Q: What is the target, and where does the binder sit?

A: It is an adenylate/guanylate cyclase domain-containing protein from Treponema sp. The site spans a partly hydrophobic helical face and neighbouring strands.

Q: Here is the target: MPKEVSVELTEHPGKTIAQDFPNVTVLFTDIVGFTKISGYMTADEVVNMLNKMVSLFYERARREGIEKIKTIGDAYMAAAGLTKDYDNGGAVKMIDFARGLLDDINSFNKDSAVKIQIRLGINTGNLVAGVIGKTKFIYDIWGDTVNVASRMESTGEPMKIHVSEETYEQTKEKFAYGNSIDIEVKGKGLMKTYFL

And here is the starting 81-residue minibinder: MTIKEILDLAAKFYKENGLTMEEFFIIVIATFDLAYFLDDPEGFITVSVDALERFFEAQASTEESKKILKRFIEYLREVER

Folding the sequences together gives this model.
Amino acid sequence: MPKEVSVELTEHPGKTIAQDFPNVTVLFTDIVGFTKISGYMTADEVVNMLNKMVSLFYERARREGIEKIKTIGDAYMAAAGLTKDYDNGGAVKMIDFARGLLDDINSFNKDSAVKIQIRLGINTGNLVAGVIGKTKFIYDIWGDTVNVASRMESTGEPMKIHVSEETYEQTKEKFAYGNSIDIEVKGKGLMKTYFL
Amino acid sequence: MTIKEILDLAAKFYKENGLTMEEFFIIVIATFDLAYFLDDPEGFITVSVDALERFFEAQASTEESKKILKRFIEYLREVER
């Protein structure tokens, strides 16, 4: 039960539990313009703004069946298709989720004196997920698929959805993408990417 | 500590230690991420500094976030004293 989490967080068995998943879609998103925002807000105002935004994103993820895996730092991380079935619809589900996040930001901006933008990056592939290490009791994902998704976010454009070729190939029949754009990804060379 | 107490201390840490707003964002987002991990929207659950440290270590993905969150944990231990 969730009410015992403080005990669970401090008392971990010394086990690694990790599973391979064949076709997982990963999203990263980050807030653009931190420096601008800081010029107009107190610390308390920042906390209130982030509470509202995080609540909107979390409730959408819960409603749409997206696993919100927050990577601490400048970016949110989420996953879809954490199943053993290759044909799981996770990529389409994640694109719908990403479009919903943009809608949430637009709605937030209508009611806010401070306007914010996000970048979104998405990749699809196999990865490892689970609980790893003696001191960790939190579900996480890792592997090359995660790193490429992060690269899609960091090379993206404000308020646009930037996707890898694999995500594009799995979703091109349902969504209208622009022309491909090549980017250089450290350790992988040039990769074709798409904006939606 | 409750989520609110952690956030209040994060604000104090930011003001007293010359953090950038980006660094402050990292701490605040990580703390709200914990709140949603705990499914504790009313903020009733308390978390020890040791448990908070484990959560932050599991979630940090960049060297910068690891460094800032480690500094915040050290601050919390000094305050807890």

How do they meet?

A: Mainly through binder helix 2, which lies across target V46, V47, L50 and V54. Every structure here, and every gain, loss or tie, is computed rather than measured. Each round modifies the best design so far, called the reference.

Q: Does the binder substitution Y14D help or hurt?

A: It is predicted to hurt badly. Y14, in helix 1, rests against target A43, and with aspartate no reliable pose emerges. A short, charged side chain probably cannot replace the ring's nonpolar cover.

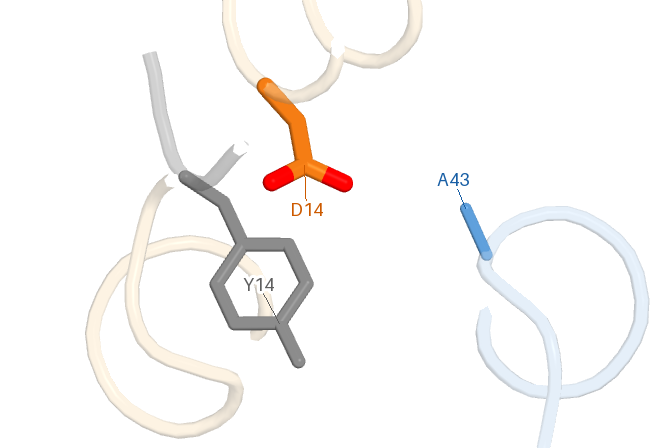
Y14D beside target A43, with the old side chain gray, the new one orange and target residues blue. Only one of the repeated predictions is pictured each time, with dashes for its possible hydrogen bonds; the text follows the consensus of the predictions, so the two can differ.

Q: Is Y14S+I45L+A60P a tighter or looser binder?

A: Far looser in the prediction, with no dependable pose. Binder loop residues I45 and A60 have no stable target contact. Losing Y14 again is a plausible cause, though the three substitutions are not separated.

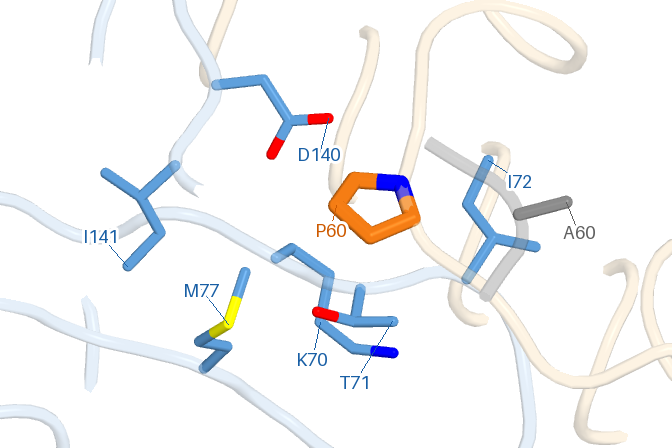
A60P, overlaid on the reference pose, near target K70, T71 and I72.

Q: How does F32L+F37Y stack up?

A: Ahead on predicted binding, so it becomes the reference. In helix 2, L32 keeps target L50 and N51 but trades V47 for V54, while binder L7 picks up V47. Y37 gives up the phenylalanine's contact with target I138. Leucine may fit more comfortably, but neither substitution is tested alone.

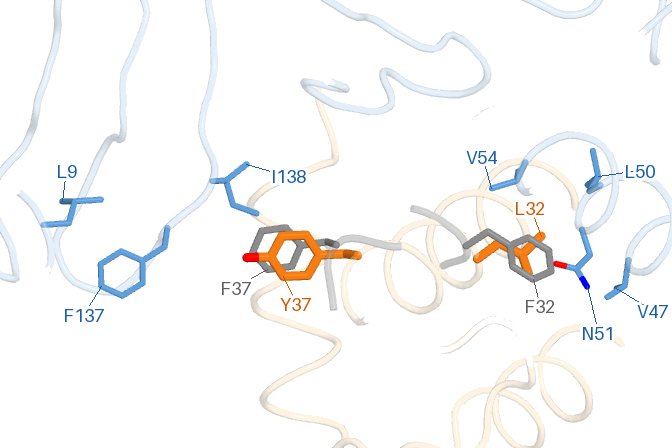
F32L+F37Y with target V47, L50, N51, V54 and I138.

Q: What is the effect of L7M+D33N?

A: Negative, as modelled. Binder position 7 touches target V47 either way. In helix 2, D33 forms a salt bridge with target K68 and hydrogen bonds to Y58 and T71, and N33 keeps none of them. That loss probably outweighs a new bond from binder Y37 to the target's F137 backbone.

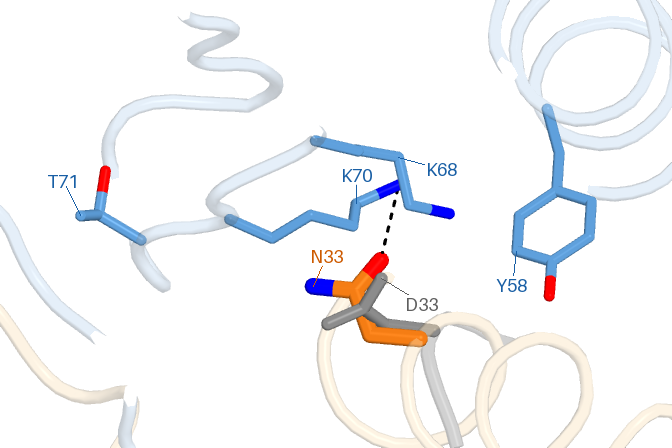
D33N with target Y58, K68 and T71.

Q: Imagine the reference with only F24M+Y36L. How would its affinity compare?

A: Much lower, by prediction, and the pose becomes uncertain. Helix 2 loses two rings: F24 covers target A43, V46 and V47, while Y36 lies on target V54, S55 and Y58 and hydrogen-bonds to N51. Either loss could matter.

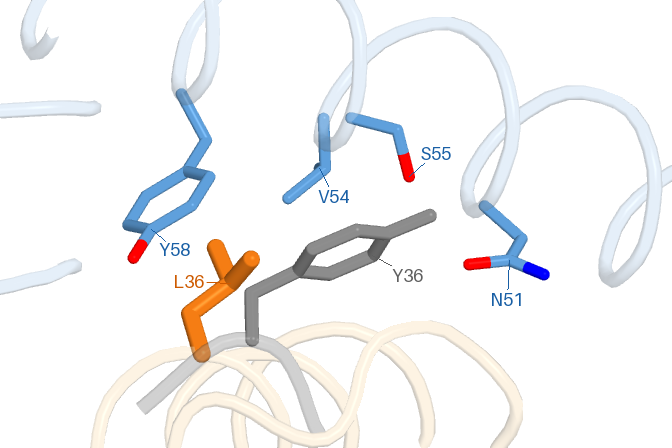
Y36L with target N51, V54, S55 and Y58.

Q: Does E22T+Q59E help or hurt?

A: Neither, in the prediction, so the reference stays. Binder E22 hydrogen-bonds to target T35, which threonine only grazes. In helix 3, position 59 exchanges a bond to the target's T71 backbone for a salt bridge with K68. These changes may cancel, or both may be minor.

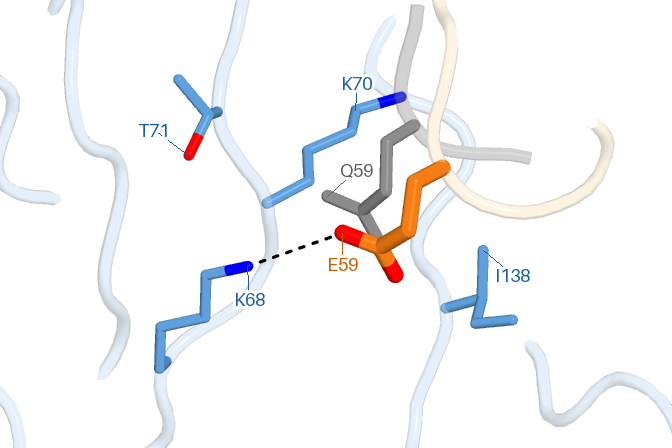
Q59E with target K68, K70 and T71.

Q: Is Q59L alone tighter or looser?

A: Neither; predicted affinity roughly matches the reference, which stands. Leucine leans on target K70 instead of bonding to T71. Binder Y37 gains target F137, while binder D33 loses its bond to target Y58. Position 59 seems tolerant.

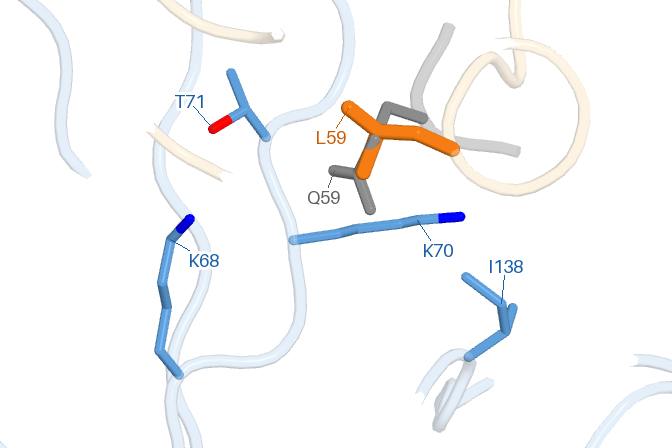
Q59L with target K68, K70 and T71.

Q: Where does Y37V+A58P+S65K stand against the reference?

A: Far behind on computed binding, with no trustworthy pose. Beforehand, binder Y37 has no lasting contact, A58 touches target I138, and binder S65 brushes target G73. Proline may disrupt helix 3, although its effect is not isolated.

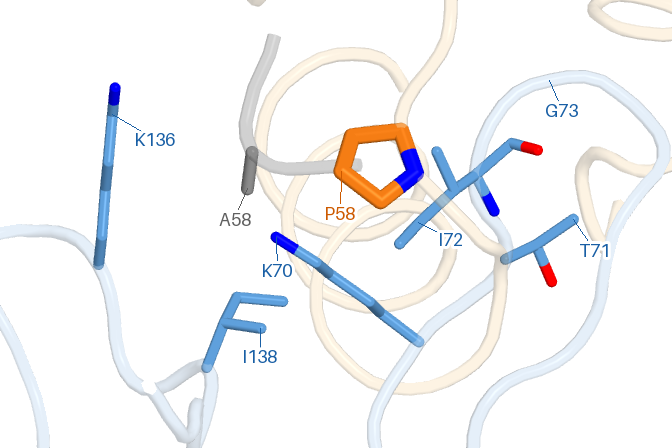
A58P, overlaid on the reference pose, near target G73, K136 and I138.

Q: What is the effect of F24M+I29F?

A: Negative, by prediction. M24 keeps the ring's partners. In helix 2, F29 retains target L50 and D74, drops Y76 and adds M53, V54 and T71. Binder helix 1 gains contacts at target A43 and D44, while binder V28 loses target V47. The contacts do not clearly explain the decline.

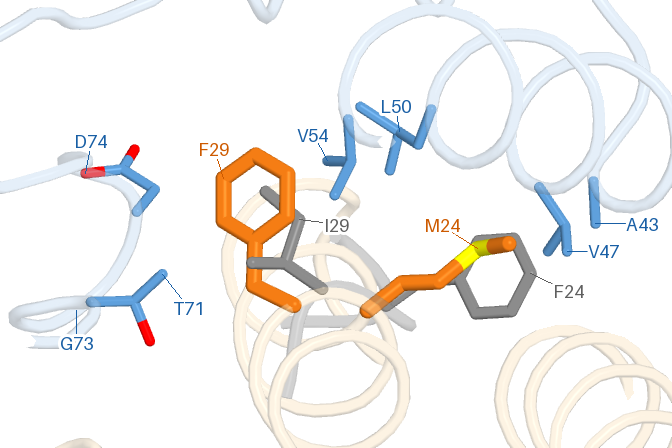
F24M+I29F with target A43, V47, L50, V54 and T71.

Q: Suppose the substitutions are A11G+I29P+P41M. How would affinity compare?

A: It is expected to be lower. The pose shifts: P29 keeps target L50 but exchanges D74 and Y76 for T71, loop residue M41 reaches target Y58, and binder position 11 remains marginal. Glycine and proline may destabilize helices 1 and 2, despite new bonds to the target's backbone.

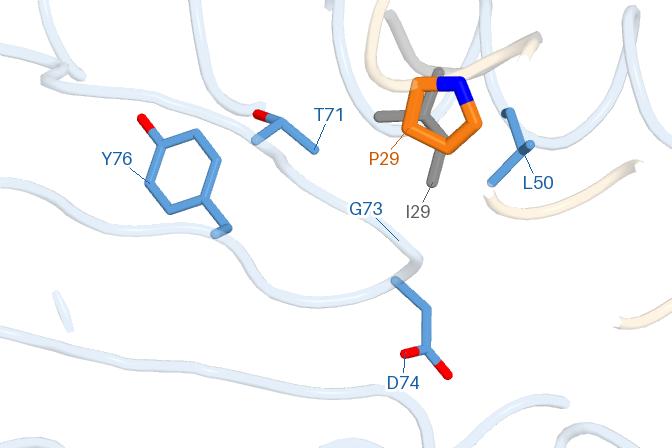
I29P with target L50, T71, D74 and Y76.

Q: Does A30H help or hurt?

A: It helps predicted binding and is carried forward. Alanine at this helix 2 position makes no stable contact, whereas histidine reaches target T71. Binder D33 also gains packing and a hydrogen bond with target Y76, and binder Y36 bonds to target S55. The larger side chain seems to fill unused space and support the nearby polar network.

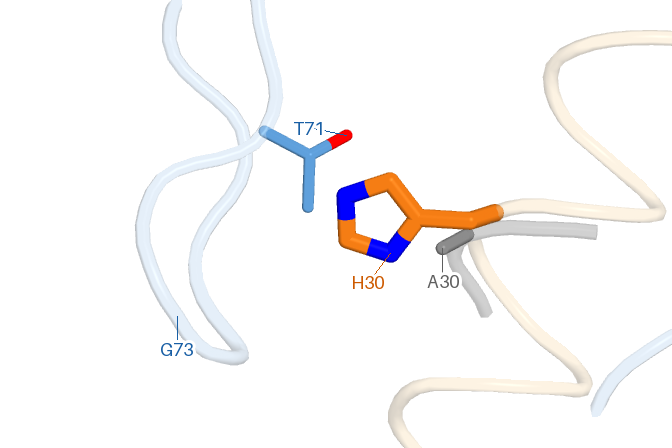
A30H with target T71 and G73.

Q: Is L34Y+Y36Q+A58L tighter or looser?

A: Tighter, as modelled, making it the new reference. Q36 keeps target Y58, releases V54 and S55, and hydrogen-bonds to R62, which loses its salt bridge with binder D39. In helix 3, L58 meets target I138 where alanine meets K136, plausibly a better hydrophobic match. Binder position 34 has no steady contact either way. The credit belongs to the set.

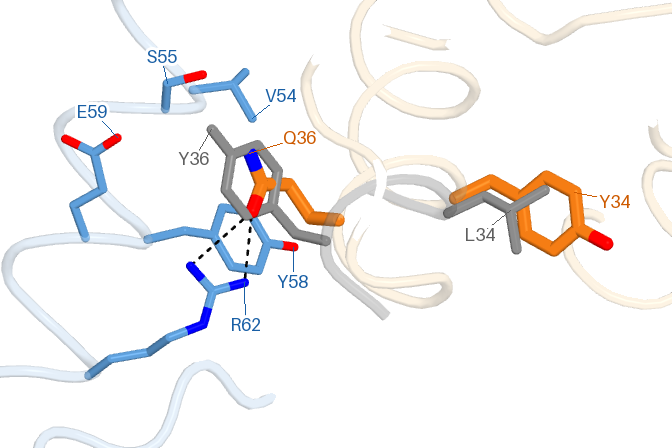
L34Y+Y36Q with target V54, S55, Y58 and R62.

Q: How does Q36K+Y37D+S61I stack up?

A: Roughly level in the prediction, and it is not kept. K36 lies along target V54, S55 and Y58, bonding to S55 instead of R62. Binder position 37 stays disengaged. Loop residue I61 replaces serine's bond to the target's T71 backbone with packing against K70 and I72. Added packing may offset the lost bonds.

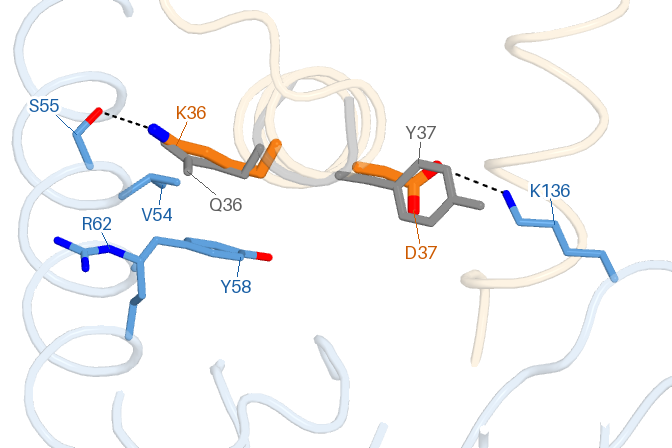
Q36K+Y37D with target V54, S55, Y58 and R62.

Q: What is the effect of F24V+D33E?

A: Strongly negative, as computed. Valine only skims the patch that F24 covers. E33 keeps the salt bridge to target K68 and the bond to T71, but not those to Y58 and Y76. Binder L7 and L32 also lose target V47 and L50, respectively. Both packing and polar geometry probably suffer.

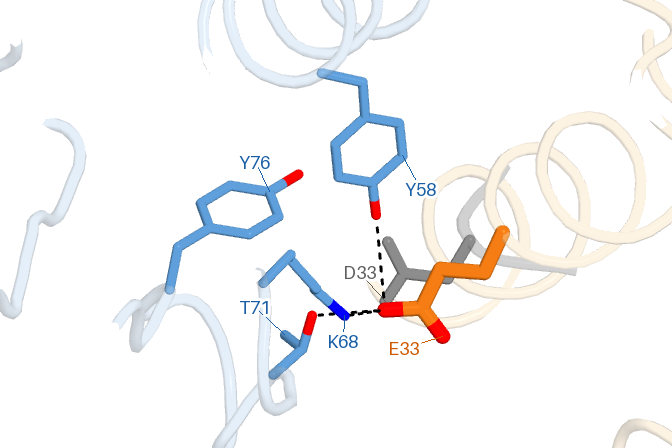
D33E with target Y58, K68, T71 and Y76.

Q: Imagine I26T+L32E+Y37Q. How would affinity compare?

A: Predicted affinity is comparable, so the reference holds. T26 loses a glancing contact with target G73, and binder Q37 reaches target M1. E32 gives up target L50 but keeps V54 and hydrogen-bonds to N51, which may compensate, as may new contacts from binder P41 and R54.

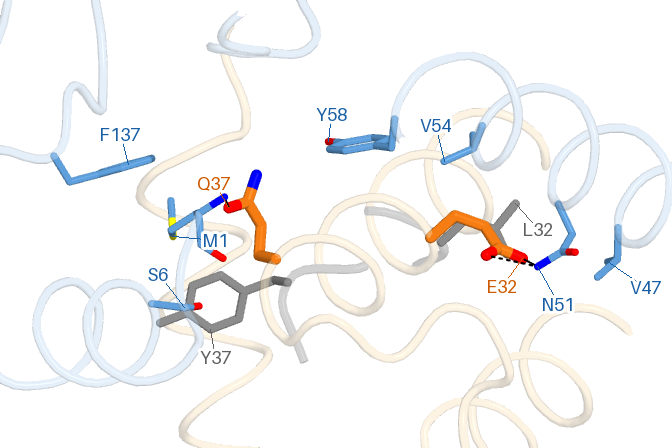
L32E+Y37Q with target M1, N51 and V54.

Q: Does I26H+I29N+Q36Y help or hurt?

A: It hurts predicted binding greatly. H26 meets target G73, binder N29 bonds to target Y76, and binder Y36 recovers target V54 and S55. However, binder H30 loses target T71, and binder D33 loses target Y76. Asparagine may compete with D33 for that tyrosine, but this round cannot isolate the cause.

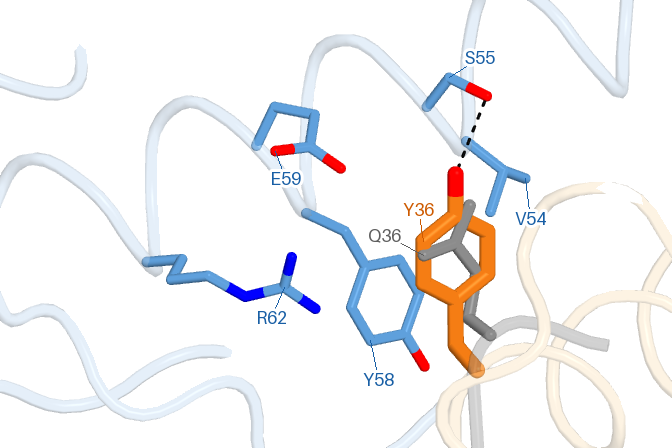
Q36Y with target V54, S55, Y58 and R62.

Q: Which design comes out best overall?

A: The one carrying A30H+F32L+L34Y+Y36Q+F37Y+A58L, which has a confidently modelled interface and is predicted to bind far better than the start.

Its sequence is: MTIKEILDLAAKFYKENGLTMEEFFIIVIHTLDYAQYLDDPEGFITVSVDALERFFELQASTEESKKILKRFIEYLREVER

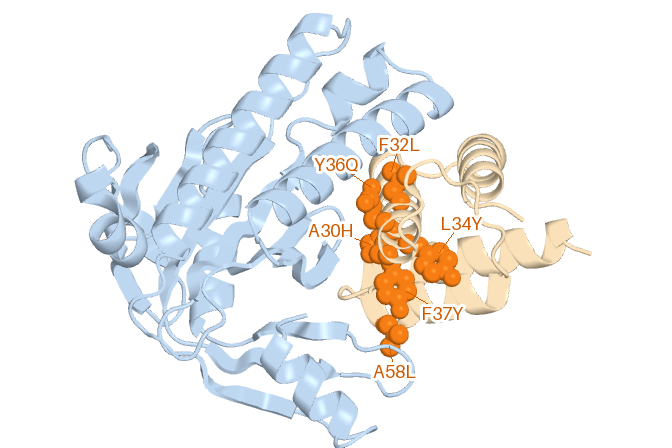
The final complex, with the target pale blue, the binder pale orange and substituted side chains as orange spheres.

Q: What does this target want from a binder?

A: The predictions favor aromatic binder residues at 14 and 24 over the target's A43, V46 and V47 patch, alongside nonpolar L7, M21, F25 and V28 on the binder. They favor a short acid at binder 33, facing target K68, Y58, T71 and Y76, with isoleucine at 29 and histidine at 30 nearby. Only that histidine's benefit is isolated.

Binder L32, Q36 and L58 arrive in favored combinations, though glutamate at 32 and lysine at 36 appear in level variants. Positions 37 and 59 seem permissive.

The predictions disfavor variants that remove the rings at 14 or 24, neutralize or lengthen D33, replace I29, or put proline in or beside the contacting helices, although most of that evidence comes from combined substitutions.